# Designing a minibinder for a Streptomyces primase/polymerase

How do you hold on to a surface that mixes oily side chains with positive charges? That was the problem posed by this site on the N-terminal region of a bifunctional DNA primase/polymerase from Streptomyces, where leucines and prolines lie among arginines. Every structure and change in binding I describe was computed rather than measured.

Here is the target: MNPTLTHTDADLSDLILGPLELGWLRPTGRVPDVLLAWENGALGEVPAGLAWDVVRLPTGVAYETVRRLRTARAPLGPVLATPLGVDFLVTPGSADGWDAPGSARLPDRTLVLLPHPDYFEPRHLGNRSWIVRPATGALTEGPALRDAYALARATAQTTR

And here is the 68-residue starting binder: RLSKEEILRAAEEEAREYAREVAASGIPSGRLPPRIAEFVDEDGDIVTAYIFAQGPRARIEFERRLAR

Predicted starting complex, target first:
């Protein structure tokens, strides 16, 4: 079905809403605000802890961490490159007690700045770019992330 | 509690101090962790400044945590 200007209201609705998967965002209660921000070319602002927790890894180790999660066939949620590190959206509570060196679970109510999902590498908005685009409701699990990160750190130390 | 302008000014002073310390240390700026400064803004939110030394200058990234 081509999106067209001359067809039914359902076609127009699909054009406006169709390409975005928002299952990861809907439980935050912030969809209207985030969509408005994206429509205006701005970053969406969502407090951590509403629907997912956030673990921030250092940029230098984060890509290998993603590769290891994929190799392990672990559930892999959205992953966002930011100026402060790489943010992994994780299942609520699954990163409680996070203490892995060089990384941090962000405190609840930290505002996470989210570009429209079309800003995936090499495109950026506000120096932010999706490494793993939000495409389903899947989230990363804290224990799997911790294990993948530990392995990625070990690899970085041996490959200088 | 500080206004946004006061927070920016304080963070810029911290950045100048950090840049001077890095220059005096002789350590290449790209190898150092950021200096971190915390402020409480007029709304009671915590504003964290991450100060990165980059060559002769510092880059500041801000992050806010809502009070409620």
């Amino acid at each position: 079905m081509n999106p067209t200007l001359t067809h039914t209201d359902a076609d127009l609705s699909d054009l406006i809403l169709g390409p975005l998967e928002l299952g990861w965002l809907r439980p935050t209660g912030r969809v209207p605000d985030v969509l408005l921000a994206w429509e205006n070319g701005a970053l969406g602002e969502v407090p951590a802890g509403l629907a997912w927790d956030v673990v921030r890894l250092p940029t230098g180790v984060a890509y290998e961490t993603v590769r290891r999660l994929r190799t392990a066939r672990a559930p892999l949620g959205p992953v966002l490159a930011t100026p402060l590190g790489v943010d992994f959206l994780v299942t609520p509570g699954s990163a409680d007690g996070w203490d892995a060196p060089g990384s941090a679970r962000l405190p609840d109510r930290t505002l996470v700045l989210l570009p429209h999902p079309d800003y995936f590498e090499p495109r950026h908005l506000g120096n932010r770019s999706w490494i793993v685009r939000p495409a389903t409701g899947a989230l990363t699990e804290g224990p799997a992330l911790r294990d993948a990160y530990a392995l990625a750190r070990a690899t970085a130390q041996t490959t200088r | 509690r500080l206004s946004k302008e006061e927070i920016l000014r304080a963070a810029e002073e911290e950045a100048r101090e950090y840049a001077r310390e890095v220059a005096a240390s002789g350590i290449p700026s790209g190898r150092l962790p950021p200096r971190i400064a915390e402020f409480v803004d007029e709304d009671g939110d915590i504003v964290t400044a991450y100060i990165f030394a980059q060559g002769p200058r510092a880059r500041i990234e801000f992050e806010r945590r809502l009070a409620r």

The binder's second strand laid Tyr50 and Phe52 against target Leu84. Its third strand contributed Glu61, Glu63, Arg64 and Arg65, and Leu66 followed in a loop. Backbone hydrogen bonds joined binder Arg64 and Leu66 to target Leu111 and Arg109, respectively. All substitutions were in the binder, each variant being built on the best design so far.

## Glu61Gly, Glu63Gln, Arg65Met and Leu66Ile

Following these four substitutions, the target was predicted to be bound far more weakly than by the starting design. No reliable pose emerged. Glycine removed the side chain resting on target Pro83 and Leu84, and glutamine could not keep the salt bridge to target Arg56, but I cannot assign individual blame.

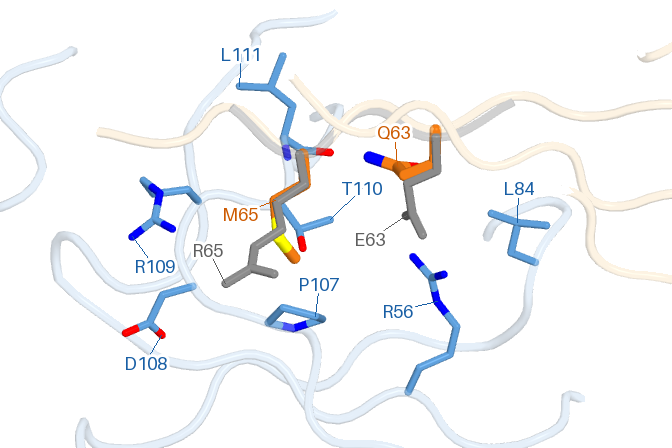
Glu63Gln and Arg65Met overlaid on the earlier pose near target Arg56 and Arg109, with old side chains gray, new ones orange and target residues blue. Throughout, dashed lines are the polar contacts of just the one model drawn; the discussion ignores those that don't recur across predictions.

## Arg65Ile

Predicted binding by the Arg65Ile variant surpassed that of the starting design. Arginine had hydrogen-bonded to the backbone of target Asp108, but it also put a positive charge beside target Arg109. Isoleucine gave up that bond and kept the packing on target Pro107, Arg109 and Thr110, probably gaining by preserving the fit without the repulsion.

Elsewhere, binder Glu61 gained a salt bridge to target Arg128, and binder Leu66 moved its packing from target Leu111 to Pro47. This became the best design so far.

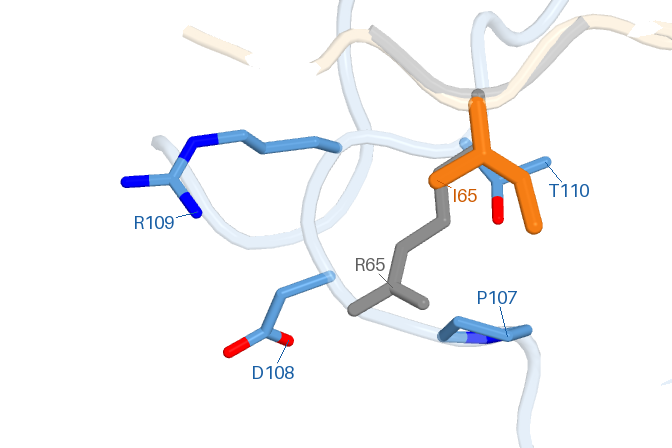
Arg65Ile beside target Pro107, Asp108, Arg109 and Thr110.

## Glu63Met and Leu66Tyr

Once these substitutions were made, the binder was expected to bind far more loosely than the best design so far. Its position on the target became uncertain. Methionine had no charge to offer target Arg56, and tyrosine brought a bulkier ring to the contact with target Pro47. Either could have mattered.

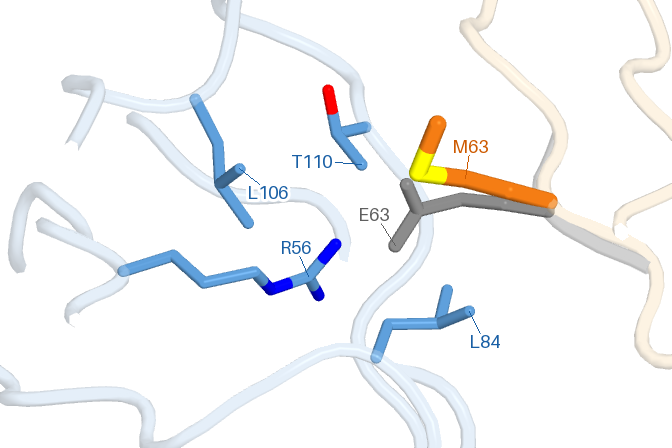
Glu63Met overlaid on the earlier pose near target Arg56, Leu84 and Thr110.

## Arg59Met, Glu61Gln, Ile65Leu and Arg68Glu

The thing to know about this set is that it greatly weakened the predicted interaction. No convincing complex formed. Binder Arg59 and Arg68 had only grazed target Asn127 and Arg109, so I would first suspect the neutralized partner of target Arg128, or the altered branching at position 65.

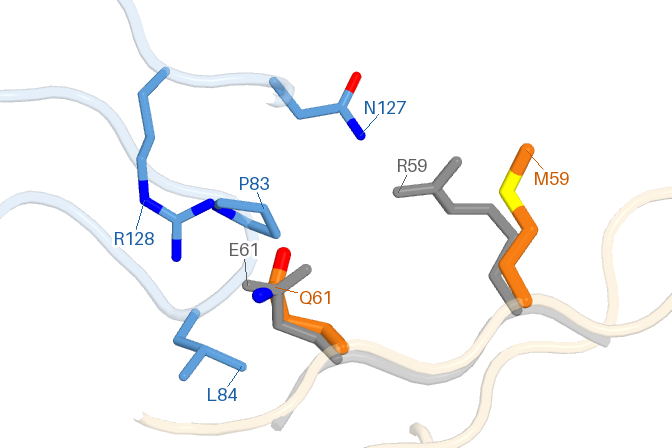
Glu61Gln and Arg59Met overlaid on the earlier pose near target Asn127 and Arg128.

## Phe52Tyr and Glu61Gln

Carrying this pair, the binder formed a far weaker modelled interaction than the best design so far. Both changes look conservative, yet the pose was left in doubt. Tyrosine added a polar hydroxyl to a ring that had lain against target Leu84, while glutamine again removed the charge facing target Arg128.

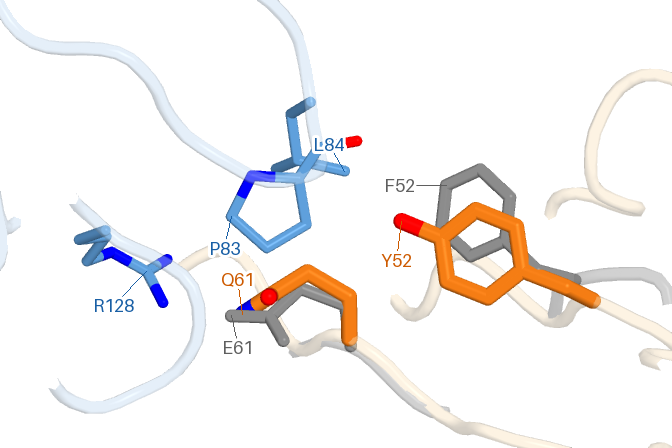
Glu61Gln and Phe52Tyr overlaid on the earlier pose near target Pro83, Leu84 and Arg128.

## Ile65Asp

Following Ile65Asp, predicted binding fell far below that of the best design so far. You might expect an acid to suit neighboring target Arg109, but no dependable pose was found. Aspartate is short and costly to take out of water, so it probably could not replace isoleucine's packing against target Pro107, Arg109 and Thr110.

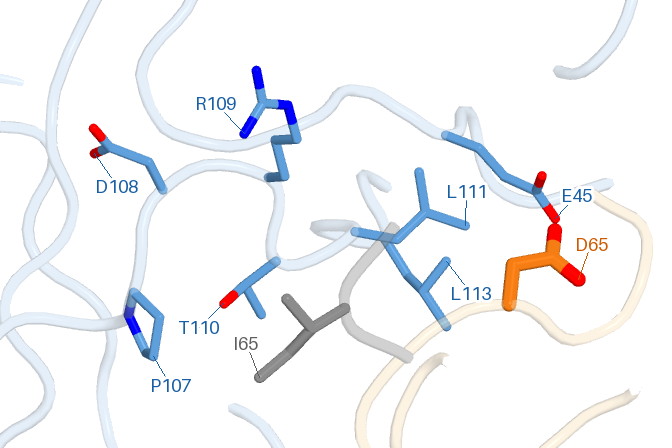
Ile65Asp overlaid on the earlier pose near target Pro107, Arg109 and Thr110.

## Glu61Tyr

Computed binding by the Glu61Tyr variant trailed far behind the best design so far. The placement was unresolved. Glutamate had both rested on target Pro83 and Leu84 and paired with target Arg128, and a large neutral ring presumably could not do both jobs.

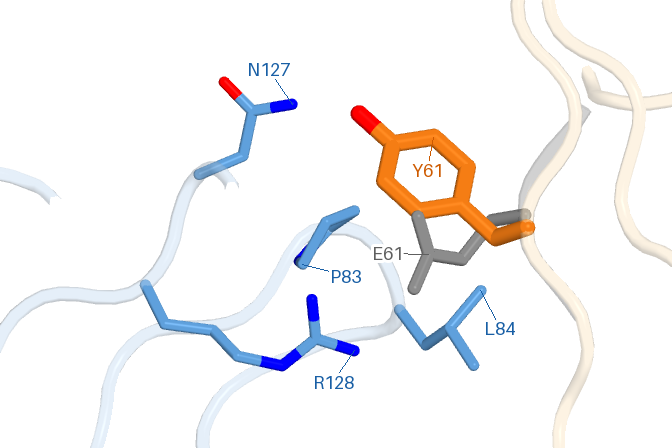
Glu61Tyr overlaid on the earlier pose near target Pro83, Leu84 and Arg128.

## Tyr50Phe, Arg59Lys, Glu61Ala and Glu63Arg

With these in place, the binder was predicted to hold the target much more loosely. No trustworthy pose remained. Both acids that had paired with target arginines were gone, and the new Arg63 would bring like charge toward target Arg56. That may have outweighed the milder changes at positions 50 and 59.

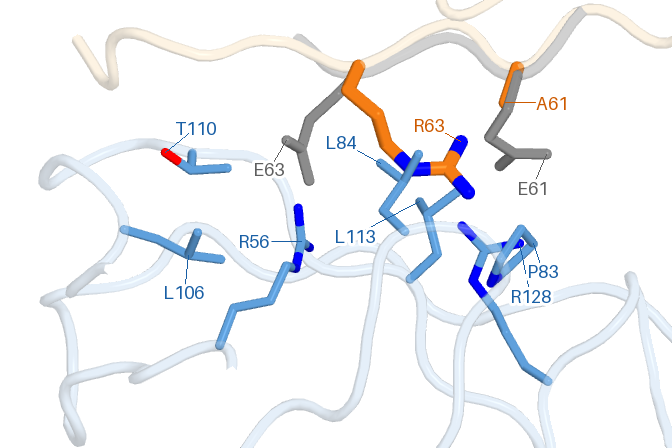
Glu63Arg and Glu61Ala overlaid on the earlier pose near target Arg56 and Arg128.

## Glu63Lys, Ile65Val, Leu66Met and Arg68Lys

What matters about this group is that it sharply weakened the computed interaction. The binder had no clear resting place. Three substitutions kept their chemical class, whereas Glu63Lys reversed the charge facing target Arg56. That makes it my leading suspect, although valine also offered less packing surface at position 65.

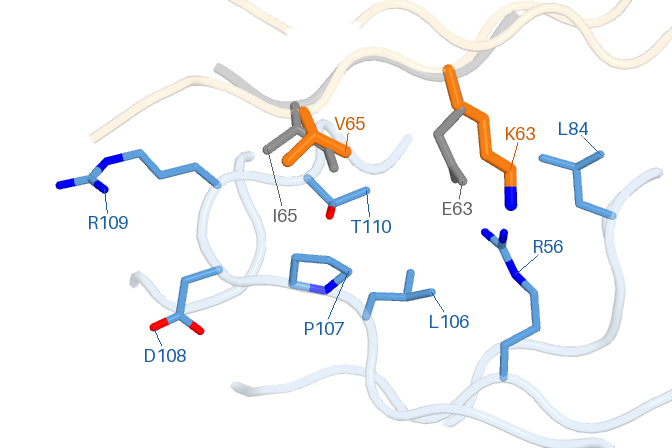
Ile65Val and Glu63Lys overlaid on the earlier pose near target Arg56, Pro107 and Thr110.

## Ala37Val and Pro56Asp

Carrying these two, the binder formed a stronger predicted interaction than the best design so far, and both were kept. Neither binder position made steady contact before or after, so contacts do not explain the gain. Valine suits a strand such as the one holding position 37, and aspartate suits loops, so an effect on the binder's own fold is conceivable.

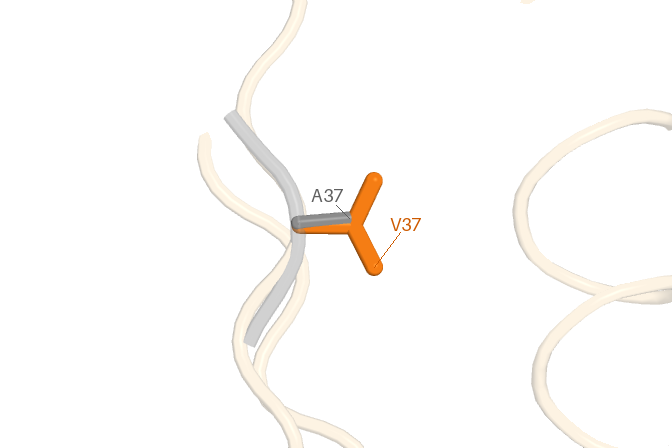
Ala37Val, with no target residue close enough to draw.

## Ala23Arg, Gly30Ser, Arg31Leu and Leu32Ala

Following these substitutions, the target was expected to be bound better than by the best design so far, and all four were carried forward. Binder position 23 lay in the first helix and the others in a loop. None touched the target consistently in either form, so the cause and each one's share remained unknown.

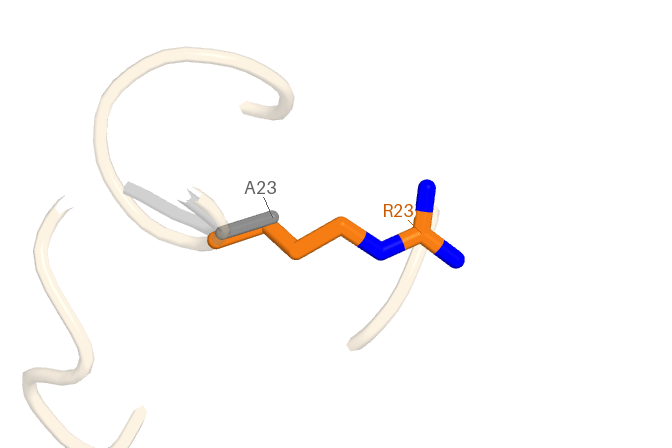
Ala23Arg, with no target residue near enough to show.

## Ile65Leu and Leu66Phe

Modelled binding by this variant fell well short of the best design so far. Both positions stayed hydrophobic, yet no credible pose appeared. Leucine moved the branch point near target Pro107 and Thr110, and phenylalanine added bulk near target Pro47, which suggests that shape mattered at one position or both.

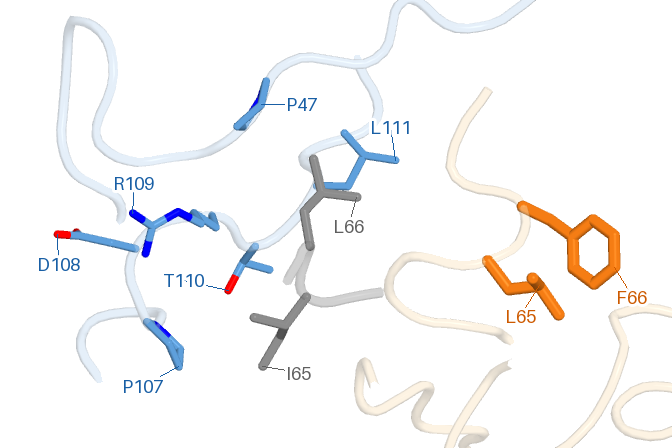
Leu66Phe and Ile65Leu overlaid on the earlier pose near target Pro47, Pro107 and Thr110.

## Phe52Gln, Arg59Asn, Ile65Asp and Leu66Trp

Once these were introduced, the binder was predicted to bind far less tightly. Its docking was uncertain. Ile65Asp had already been damaging alone, so we learned little about the rest, including the loss of the aromatic ring against target Leu84.

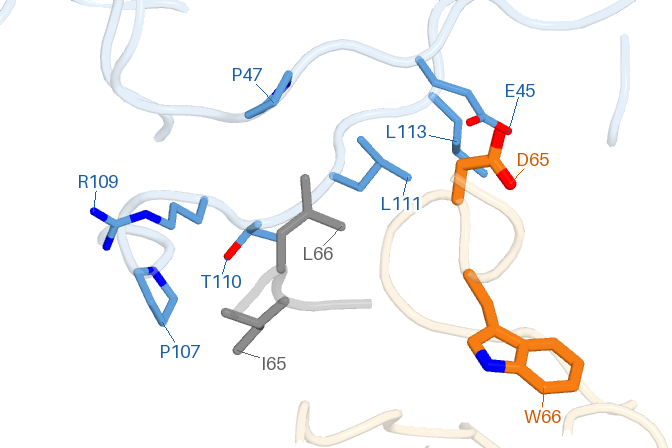
Ile65Asp and Leu66Trp overlaid on the earlier pose near target Pro47, Pro107 and Arg109.

## Arg64Ser, Ile65Met, Ala67Glu and Arg68Lys

The point about this combination is that it greatly reduced predicted binding. No firm pose was obtained. Serine could in principle keep the backbone bond to target Leu111, but would offer less packing there, and methionine replaced a compact side chain with a flexible one. Binder positions 67 and 68 had merely brushed target Arg109.

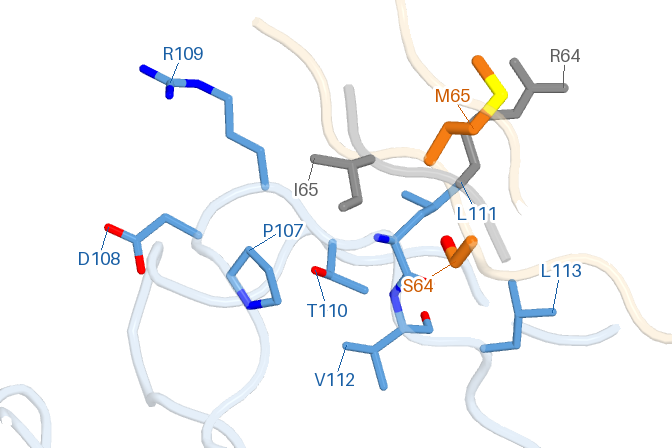
Ile65Met and Arg64Ser overlaid on the earlier pose near target Arg109, Thr110 and Leu111.

## Ile65His

Carrying Ile65His, the binder formed a weaker predicted interaction than the best design so far. Histidine restored the hydrogen bond to the backbone of target Asp108 and still touched target Arg109, but it lost the packing on target Pro107 and Thr110. Apparently that packing was worth more than the bond.

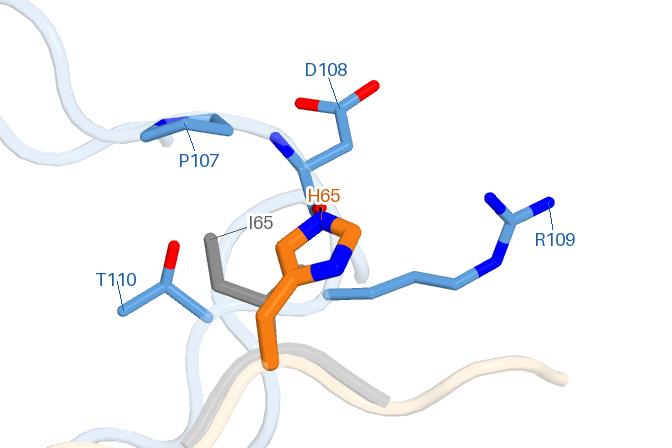
Ile65His beside target Pro107, Asp108, Arg109 and Thr110.

## Tyr50Leu and Arg59Asn

Following this pair, computed binding was far poorer than for the best design so far. Leucine still met target Leu84, asparagine lost the glancing contact with target Asn127, and the pose shifted. Such small contact changes hardly explain the drop, though the original side chains may have helped orient the binder.

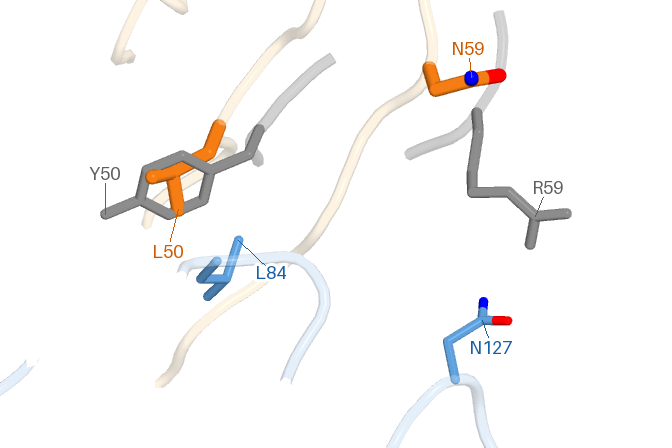
Tyr50Leu and Arg59Asn with target Leu84 and Asn127.

## Tyr50His, Arg59Glu, Glu63Ile and Arg64Glu

Predicted binding by this variant lagged far behind the best design so far. The complex was poorly defined. Isoleucine could not pair with target Arg56, and the side chains that had rested on target Leu84 and Leu111, at positions 50 and 64, changed too. Their effects could not be separated.

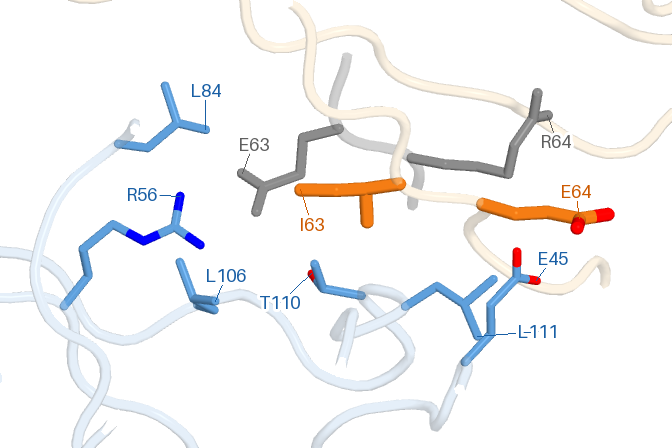
Glu63Ile and Arg64Glu near target Glu45, Arg56 and Leu111.

## Glu61Asn and Ala67Gly

With these two installed, the binder was expected to grip much more loosely. No settled pose emerged. Asparagine, shorter and neutral, could not keep the salt bridge to target Arg128, while glycine may have loosened the binder's tail near target Arg109.

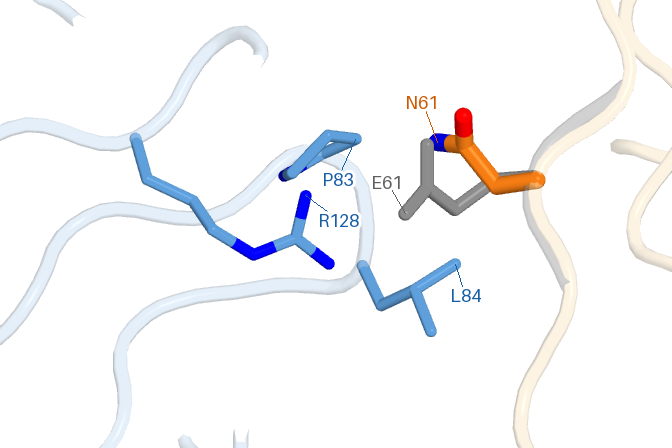
Glu61Asn overlaid on the earlier pose near target Pro83, Leu84 and Arg128.

## Phe52Ile, Arg64Asp, Ile65Trp and Leu66Gln

The thing to know here is that the predicted interaction weakened greatly. The binder could not be placed with confidence. Side chains that had packed against target Leu84, Leu111, Pro107 and Pro47 all changed shape or polarity together, so no single cause stood out.

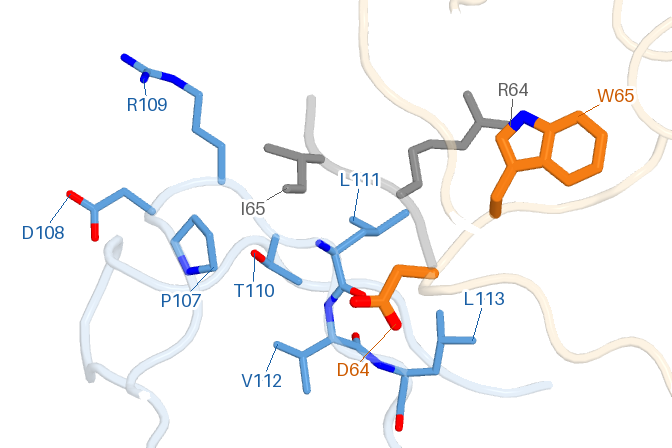
Arg64Asp and Ile65Trp overlaid on the earlier pose near target Pro107, Arg109 and Leu111.

## What this target wants from a binder

The best design overall combined Arg65Ile with Ala37Val, Pro56Asp, Ala23Arg, Gly30Ser, Arg31Leu and Leu32Ala. It was predicted to bind far better than the starting design, with a confidently modelled interface.

Here is its sequence: RLSKEEILRAAEEEAREYAREVRASGIPSSLAPPRIVEFVDEDGDIVTAYIFAQGDRARIEFERILAR

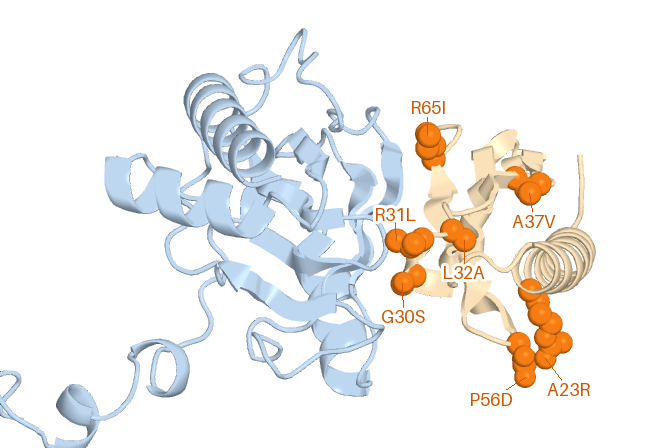
The final complex, with the target pale blue, the binder pale orange and side chains that differ from the start as orange spheres.

So what should you take away? The predictions favor a binder strand that bonds backbone to backbone with the target, through Arg64 to target Leu111 and Leu66 to target Arg109, and presents Glu61 and Glu63 to target Arg128 and Arg56. At binder position 65 they favor isoleucine, packed against target Pro107, Arg109 and Thr110, over arginine, histidine or aspartate.

They also favor keeping binder Tyr50 and Phe52 against target Leu84, and binder Leu66 against target Pro47. Those three, like Glu63 and Arg64, were only changed alongside other residues, so their individual importance is less certain. Changes away from the interface can improve predicted binding too. At the interface, the predictions argue against removing the acids, placing positive charge beside the target's arginines, or trading close packing for a polar contact.